# Mutations in a minibinder designed against a DUF35 domain protein

The target was a DUF35 domain-containing protein from a Candidatus Bathyarchaeota archaeon.

Target sequence: MSEYLVSKFWEGVNNEELNGCECTSCGKLMLPARIICPSCGSRDLTDKGYKGTGTVKTKTKIHVPLPRFQSISPHGVGIIDLDEGVSISGLLLDDPEIGDRVKAVYLEDGEKKLLAFKPT

Starting binder sequence: GEDALEEFIERFLFYIAQIYAEEEEEDEEEEYNLDIDIELDGEKMPYTMDLKIMKEKLSDNFYILTLVAILRDKNGNLVAEVPMTFFYIDDDNQ

The predicted pose of the binder on its target:
Amino acid sequence: MSEYLVSKFWEGVNNEELNGCECTSCGKLMLPARIICPSCGSRDLTDKGYKGTGTVKTKTKIHVPLPRFQSISPHGVGIIDLDEGVSISGLLLDDPEIGDRVKAVYLEDGEKKLLAFKPT
Amino acid sequence: GEDALEEFIERFLFYIAQIYAEEEEEDEEEEYNLDIDIELDGEKMPYTMDLKIMKEKLSDNFYILTLVAILRDKNGNLVAEVPMTFFYIDDDNQ
């Protein structure tokens, strides 16, 4: 079971930022931020912003959409290995292949933004 | 690998949680069934996913979102069960 502290992450996405943390004791990078470093158990964590550029690690296609996803289906969700060495999920625009270079874009979704990635 | 699939499901649930983060809602529970193709390690495989989404407000500025995904292969066999918990601390909304 994984536990994440996510309020600041989603505030960041609404401001077109990717915000996580770094353990000052061991250097472990995290996205989103956690309360305790999973590598060394330290609580000495500092804010870390990420550029949003990276490489597609996985991709999916969702055939039967969730009701909340009706306007974006059928679309892919994937995992992106960011250049800094952490991974994050988001919508995959323009159907990139595994291994393709992508960058973060922020789609309007009512009063919020959605994290997506498009080929560079 | 099995670890890669569970990692994907955790990240997929993180994305879903972004959509279902609401401050004004009372406790609620939603369940969905999805058909999803996952391409991982060069293999594209069809799955079904049962997704349970539970929201619980613990105080004026603190709530929990819990998601449980159960993934089954095309034969109905359980291949993963992934629970995730997201903590929301909302200092900005008073």

All structures and binding effects described here were predicted by computation, and none was measured experimentally.

## The first helix, edge strand and tail

Trial 1 changed Ile19 to His and Glu22 to Asn in the binder's first helix, and Asp35 to Lys in its first strand, the edge that paired with the target. Ile19 had packed against target Arg68, Phe69 and Leu114, Glu22 had no steady partner, and Asp35 had paired backbones with target His63. With these swaps, the binder was predicted to bind much like the starting design, which remained the working design. His19 lost Arg68, Asn22 grazed target Lys112, and Lys35 kept a pairing that required only main-chain atoms.

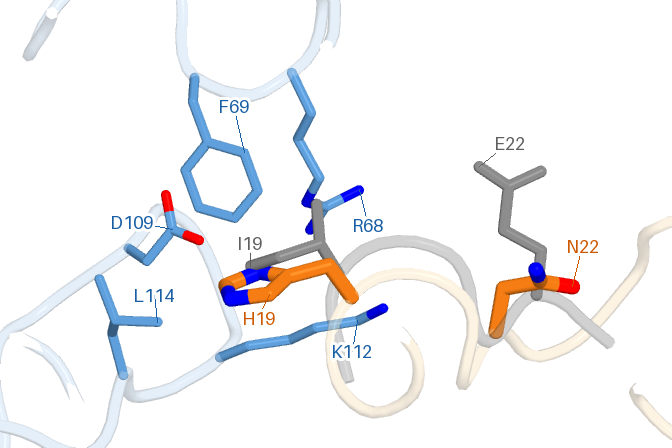
Ile19 to His and Glu22 to Asn near target Arg68, Phe69, Lys112 and Leu114, with old side chains in gray, new ones in orange and target residues in blue. In every panel, a dashed line is a polar contact in that particular model; some don't hold up in repeat predictions, and the text doesn't count them.

Trial 2 changed Asp90 to Asn in the binder's C-terminal tail, where the aspartate had only brushed target Ser7. With Asn90 in place, the modelled binder appeared to match the working design, and the mutation was not kept. The asparagine made no lasting contact, so the charge here probably mattered little.

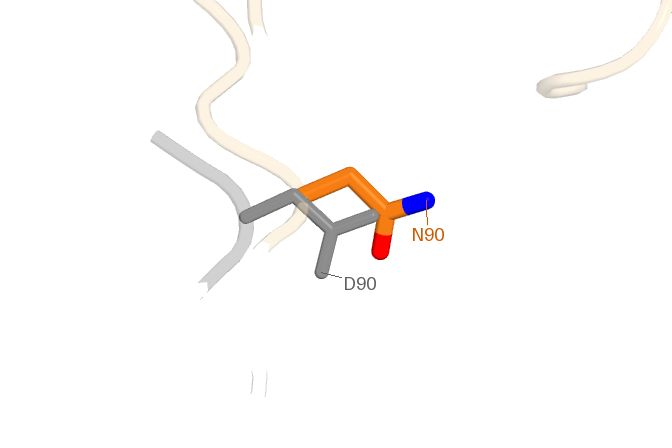
Asp90 to Asn, with no target residue near enough to be drawn.

Trial 3 changed Ile38 to Ser in the edge strand, where the isoleucine had rested on target Thr60. The variant was predicted to lower affinity and was discarded. It could not be placed reliably on the target. Serine is smaller, more polar and less suited to a β-strand, so it may have weakened both local packing and the strand itself.

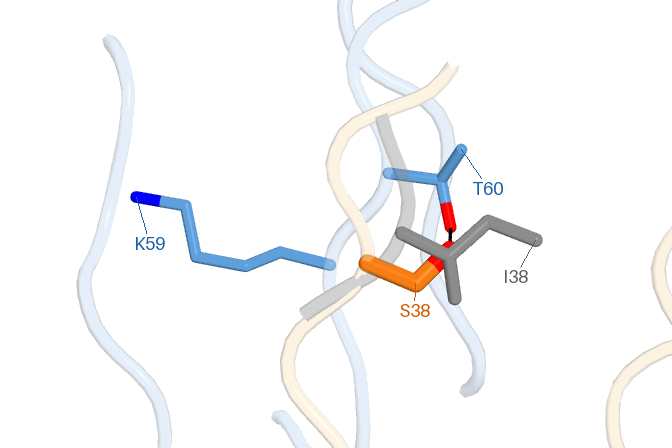
Ile38 to Ser beside target Lys59 and Thr60.

Trial 4 changed Tyr15 to Trp and Glu22 to Asn in the first helix. Tyr15 had lain against target Phe69, Val77, Gly90 and Leu91, while Glu22 had no regular contact. The computed binding call was a gain, and the variant became the working design. Trp15 kept the tyrosine's partners and also reached target Ser89, and Asn22 packed against target Lys112. The larger indole plausibly covered this mostly nonpolar patch more fully, although neither mutation was tested alone.

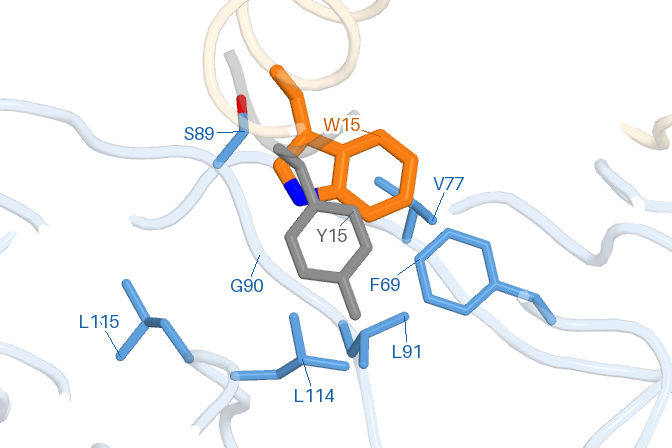
Tyr15 to Trp among target Phe69, Val77, Ser89, Gly90 and Leu91.

Trial 5 changed Asp92 to Asn, at a tail position with no steady hold on the target. Relative to the working design, the mutation was predicted to favor complex formation, and it was carried forward. Asn92 hydrogen-bonded to target Ser7 and Glu11, and binder Ile89 gained packing against target Leu5 and Ile35. An amide can donate a hydrogen bond to a glutamate that would repel aspartate, which may have let the tail settle closer.

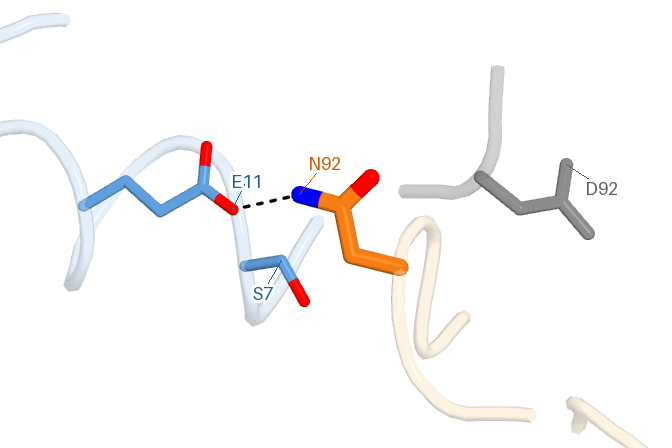
Asp92 to Asn beside target Ser7 and Glu11.

Trial 6 changed Ala21 to Leu in the first helix, and Tyr32 to Gln and Ile38 to Val in the edge strand. Ala21 had touched target Val6, Tyr32 target Leu66 and Pro67, and Ile38 target Thr60. According to the prediction, the variant bound far worse than the working design, and it was dropped. Gln32 and Val38 kept their partners, but Leu21 only skimmed target Val6 and Trp10. The binder shifted, and its residues 18 and 19 lost contact with Trp10. Crowding by leucine or poorer coverage by the smaller strand residues could have been responsible.

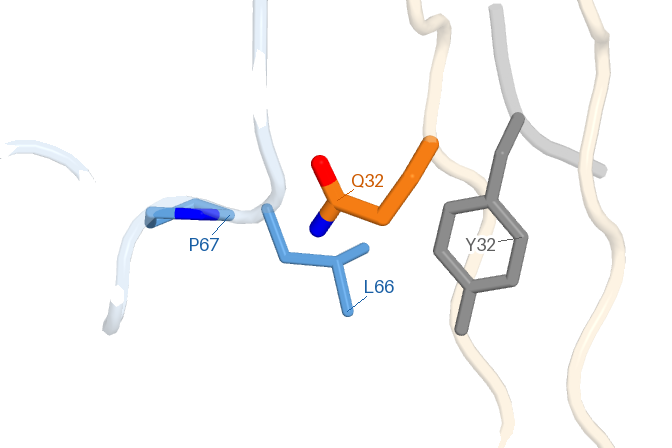
Tyr32 to Gln against target Leu66 and Pro67.

Trial 7 changed Ile19 to Val and Ala21 to Gly in the first helix. Ile19 had by then packed against target Trp10, Arg68 and Phe69, and Ala21 against target Val6. These swaps left a much weaker predicted binder, so the working design stood. Val19 no longer reached Trp10, and Gly21 traded Val6 for a backbone hydrogen bond to target Lys112. Both mutations removed nonpolar surface, and glycine may also have loosened the helix.

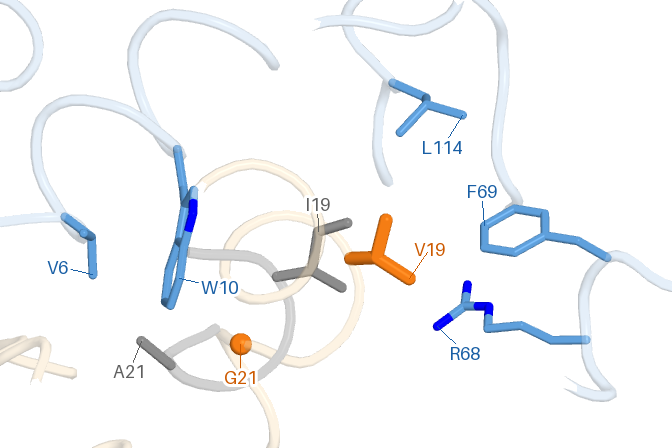
Ile19 to Val and Ala21 to Gly near target Val6, Trp10, Arg68 and Phe69.

Trial 8 changed Ile36 to Glu in the edge strand, and Asp91 to Tyr and Asn92 to Trp in the tail. Ile36 had packed against target Thr60 and Ile62, Asp91 had hydrogen-bonded to the backbone of target Val6, Ser7 and Lys8, and Asn92 to target Ser7 and Glu11. With these mutations in place, the binder was predicted to fall far short of the working design, and none was kept. No dependable binding arrangement emerged. A charge at a nonpolar contact and bulky rings in place of small hydrogen-bonding groups were both plausible causes.

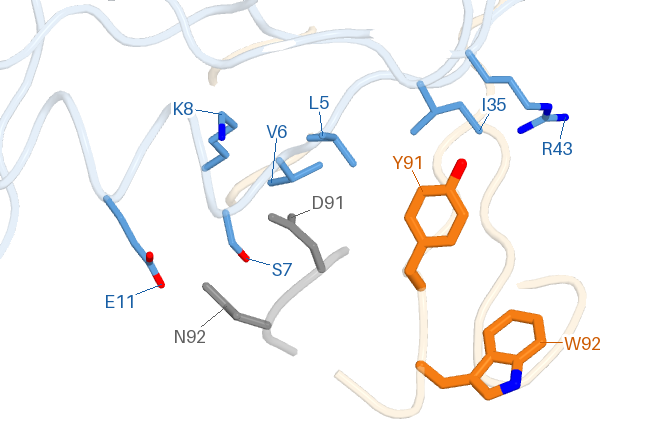
Asp91 to Tyr and Asn92 to Trp, overlaid on the earlier design's pose, near target Leu5, Val6, Ser7, Lys8 and Glu11.

## The target's N-terminal segment and central sheet

Trial 9 changed Gln18 to Met in the binder's first helix, Phe62 to Leu in its third strand and Phe87 to Glu in its fourth. Gln18 had touched target Pro32 and made a backbone hydrogen bond to target Trp10. Both phenylalanines had contacted target Glu3, and Phe87 had also touched target Met1 and paired with target Tyr4. The variant was predicted to enhance affinity and became the working design. Met18 packed among target Val6, Phe9, Trp10 and Pro32, while Leu62 stayed against Glu3. Glu87 kept the backbone pairing but brought a like charge close to Glu3. The flexible, nonpolar methionine offered the most obvious explanation, though its effect was not isolated.

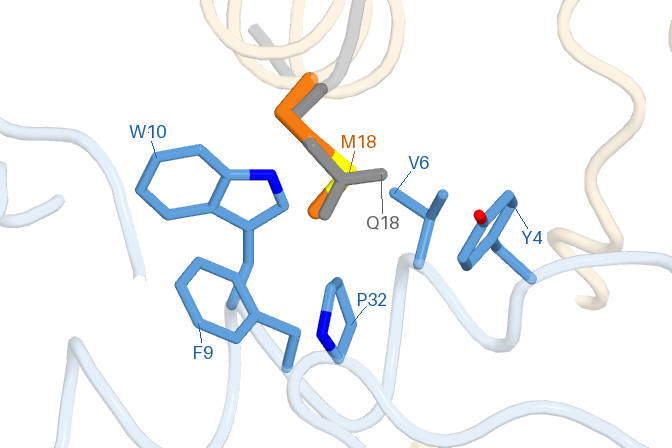
Gln18 to Met among target Tyr4, Val6, Phe9, Trp10 and Pro32.

Trial 10 changed Phe12 to Val in the first helix, where the ring had packed against target Ile62 and Val77. The computed binding call was a loss, and Phe12 was retained. Val12 made no steady contact with the target. Although hydrophobic, valine was apparently too short to reach the sheet from the helix.

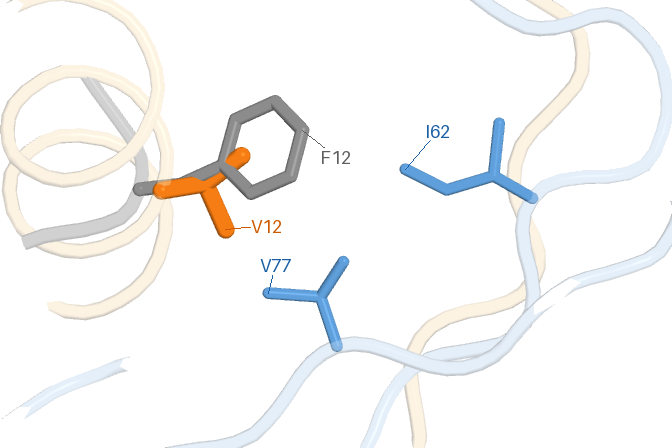
Phe12 to Val facing target Ile62 and Val77.

## The helix and edge strand at the target's Arg68 loop and Thr60

Trial 11 changed binder Ile19 to His, Ile38 to Thr and Lys74 to Glu. Ile19 had contacted target Trp10, Arg68 and Phe69, Ile38 had contacted target Thr60, and Lys74 had sat in a loop without a target partner. Relative to the working design, the combination was predicted to disfavor complex formation and was set aside. His19 kept Trp10 and Phe69 but held Arg68 only through a backbone hydrogen bond. Thr38 hydrogen-bonded to target Lys59 and Thr60, and Glu74 remained unengaged. Binder Phe8, Phe12 and Ile36 each lost some packing, which the new polar bonds apparently did not repay.

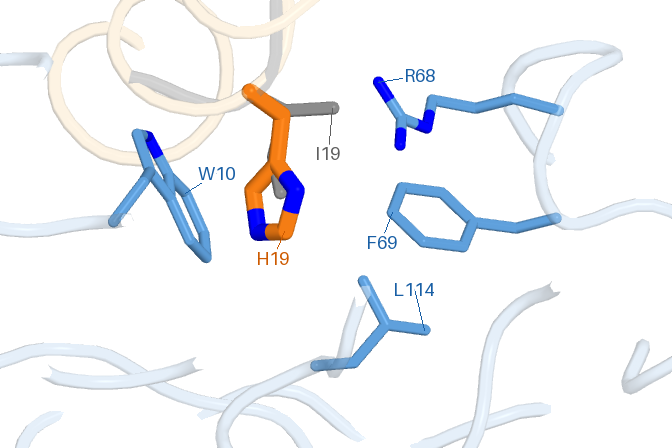
Ile19 to His near target Trp10, Arg68, Phe69 and Leu114.

Trial 12 changed binder Ile19 to Leu, Asp35 to Lys and Ile38 to Thr. The isoleucines had the same partners as before, and Asp35 had paired backbones with target His63 and Val64. According to the prediction, this variant bound less well than the working design, and it was not adopted. Lys35 preserved the pairing, Leu19 lost target Arg68, and Thr38 exchanged packing on target Thr60 for a hydrogen bond. Binder Phe8 and Phe12 again lost contacts, suggesting that replacing the isoleucines had disturbed how the helix sat.

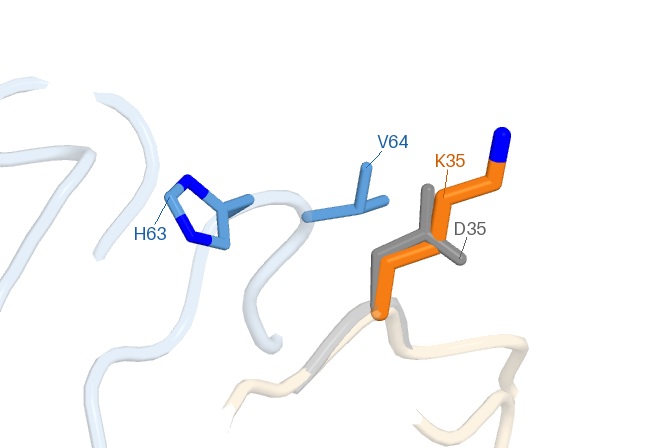
Asp35 to Lys alongside target His63 and Val64.

Trial 13 changed Tyr63 to Phe in the binder's third strand and Asp90 to Asn in its tail. Tyr63 had no regular target contact, and Asp90 had grazed target Ser7. After these swaps, predicted binding resembled that of the working design, which was left unchanged. Both new residues behaved like the old ones, as might be expected of conservative changes outside the main interface.

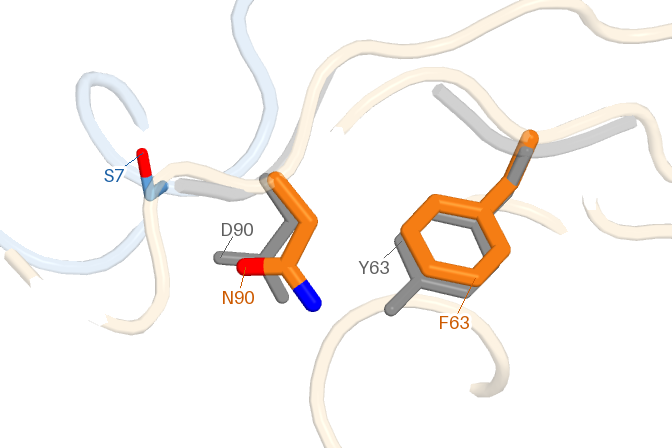
Asp90 to Asn and Tyr63 to Phe, shown with target Ser7.

Trial 14 changed Phe8 to His in the first helix and Phe86 to Met in the fourth strand. Phe8 had covered target Thr58, Thr60 and Ile79, and Phe86 target Tyr4 and Val6. With both mutations in place, the modelled binder appeared to equal the working design, and they were not carried forward. His8 lost Ile79 but hydrogen-bonded to Thr60, and Met86 retained only Tyr4. Binder Phe12 gained contact with Thr60 as Ile38 lost it. The threonines make this patch partly polar, which may explain why histidine was accommodated.

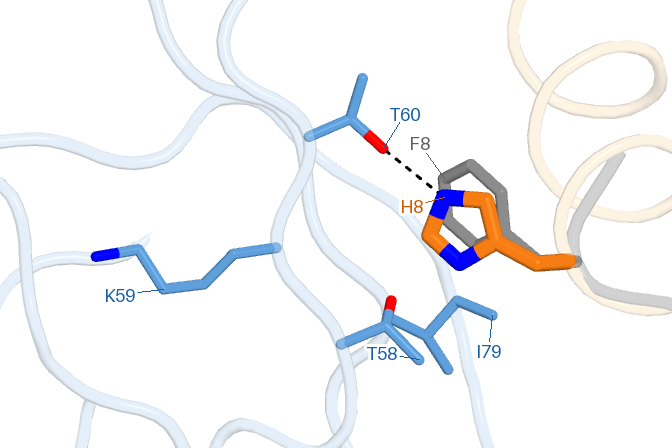
Phe8 to His near target Thr58, Lys59, Thr60 and Ile79.

Trial 15 changed binder Ile19 to Gln, Asp37 to Gln and Tyr88 to Arg. Ile19 had lain against target Trp10, Arg68 and Phe69, Asp37 had paired with target Lys61 and hydrogen-bonded to target His63, and Tyr88 had packed against target Tyr4 and Val6. The variant was predicted to lower affinity sharply and was discarded. Gln19 lost packing on Arg68, Gln37 lost the His63 bond, and Arg88 gave up Tyr4 while bonding to target Ser7. Binder Ile89 also lost its backbone pairing with Val6. Several parts of the interface were probably weakened at once.

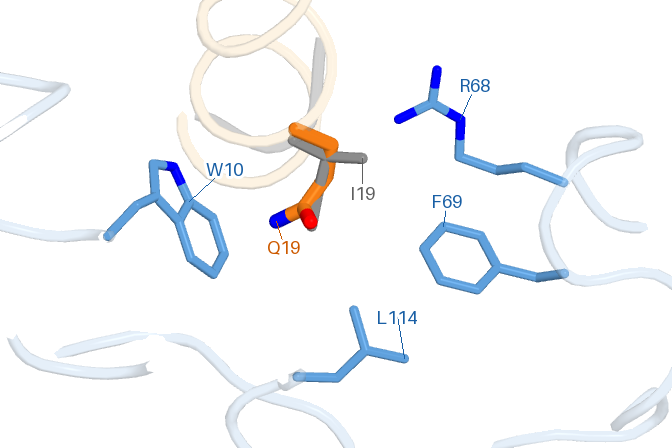
Ile19 to Gln near target Trp10, Arg68, Phe69 and Leu114.

Trial 16 changed Phe8 to His and Ile19 to His in the first helix, replacing residues that had contacted target Thr58, Thr60 and Ile79, and target Trp10, Arg68 and Phe69, respectively. The computed binding call was a loss, and the working design was retained. His8 behaved as in trial 14, His19 lost Arg68, and binder Phe12 lost target Val77. The earlier tolerance of His8 pointed toward His19 as the cause. However, His19 had been tolerated in trial 1, so any cost probably depended on the surrounding sequence.

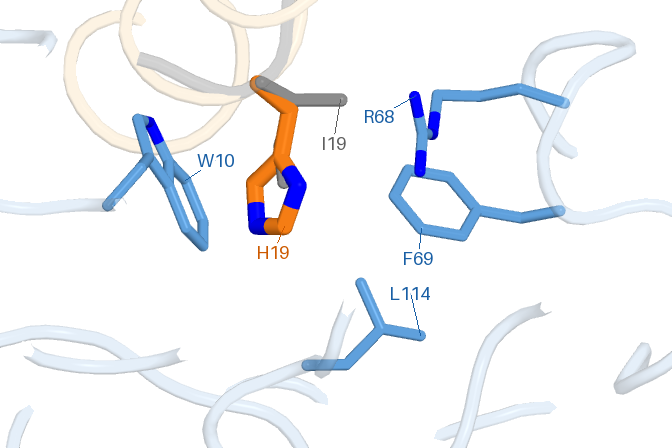
Ile19 to His beside target Trp10, Arg68, Phe69 and Leu114.

## The resulting interface

The best design came from trial 9 and carried Tyr15 to Trp, Gln18 to Met, Glu22 to Asn, Phe62 to Leu, Phe87 to Glu and Asp92 to Asn. It was predicted to bind far better than the starting design, with a confidently modelled interface.

Final binder sequence: GEDALEEFIERFLFWIAMIYANEEEEDEEEEYNLDIDIELDGEKMPYTMDLKIMKEKLSDNLYILTLVAILRDKNGNLVAEVPMTFEYIDDNNQ

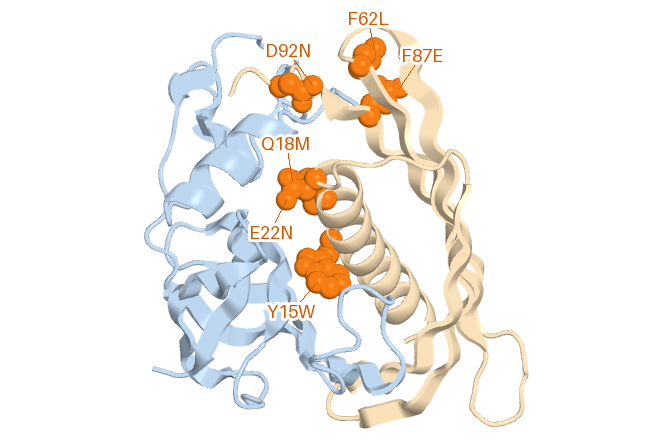
The final complex, with the target in pale blue, the binder in pale orange and side chains that differ from the start as orange spheres.

The predictions favored a binder that laid a hydrophobic helix face between two stretches of backbone pairing. Binder residues 35, 37 and 39 paired along target Lys59 to Val64, and residues 87 and 89 with target Tyr4 and Val6. Isoleucines at binder positions 36 and 38 covered target Thr60 and Ile62, and Tyr88 covered target Tyr4 and Val6.

On the helix, the favored side chains were a large ring at position 12 for target Ile62 and Val77, tryptophan at 15 for target Phe69 and Leu91, methionine at 18 for target Phe9 and Trp10, and isoleucine at 19 for target Trp10, Arg68 and Phe69. Only position 12 among these was tested alone. In the tail, asparagine was preferred to aspartate at 92, although its contacts did not persist in the final model. Binder positions 8, 35, 63, 86 and 90 appeared more permissive.

The predictions argued against shortening Phe12 or placing serine at 38. With less certainty, because the mutations came in groups, they also disfavored polar residues at 36 and 38, replacing Ile19, Ala21 or Tyr88, and bulky aromatics at 91 and 92.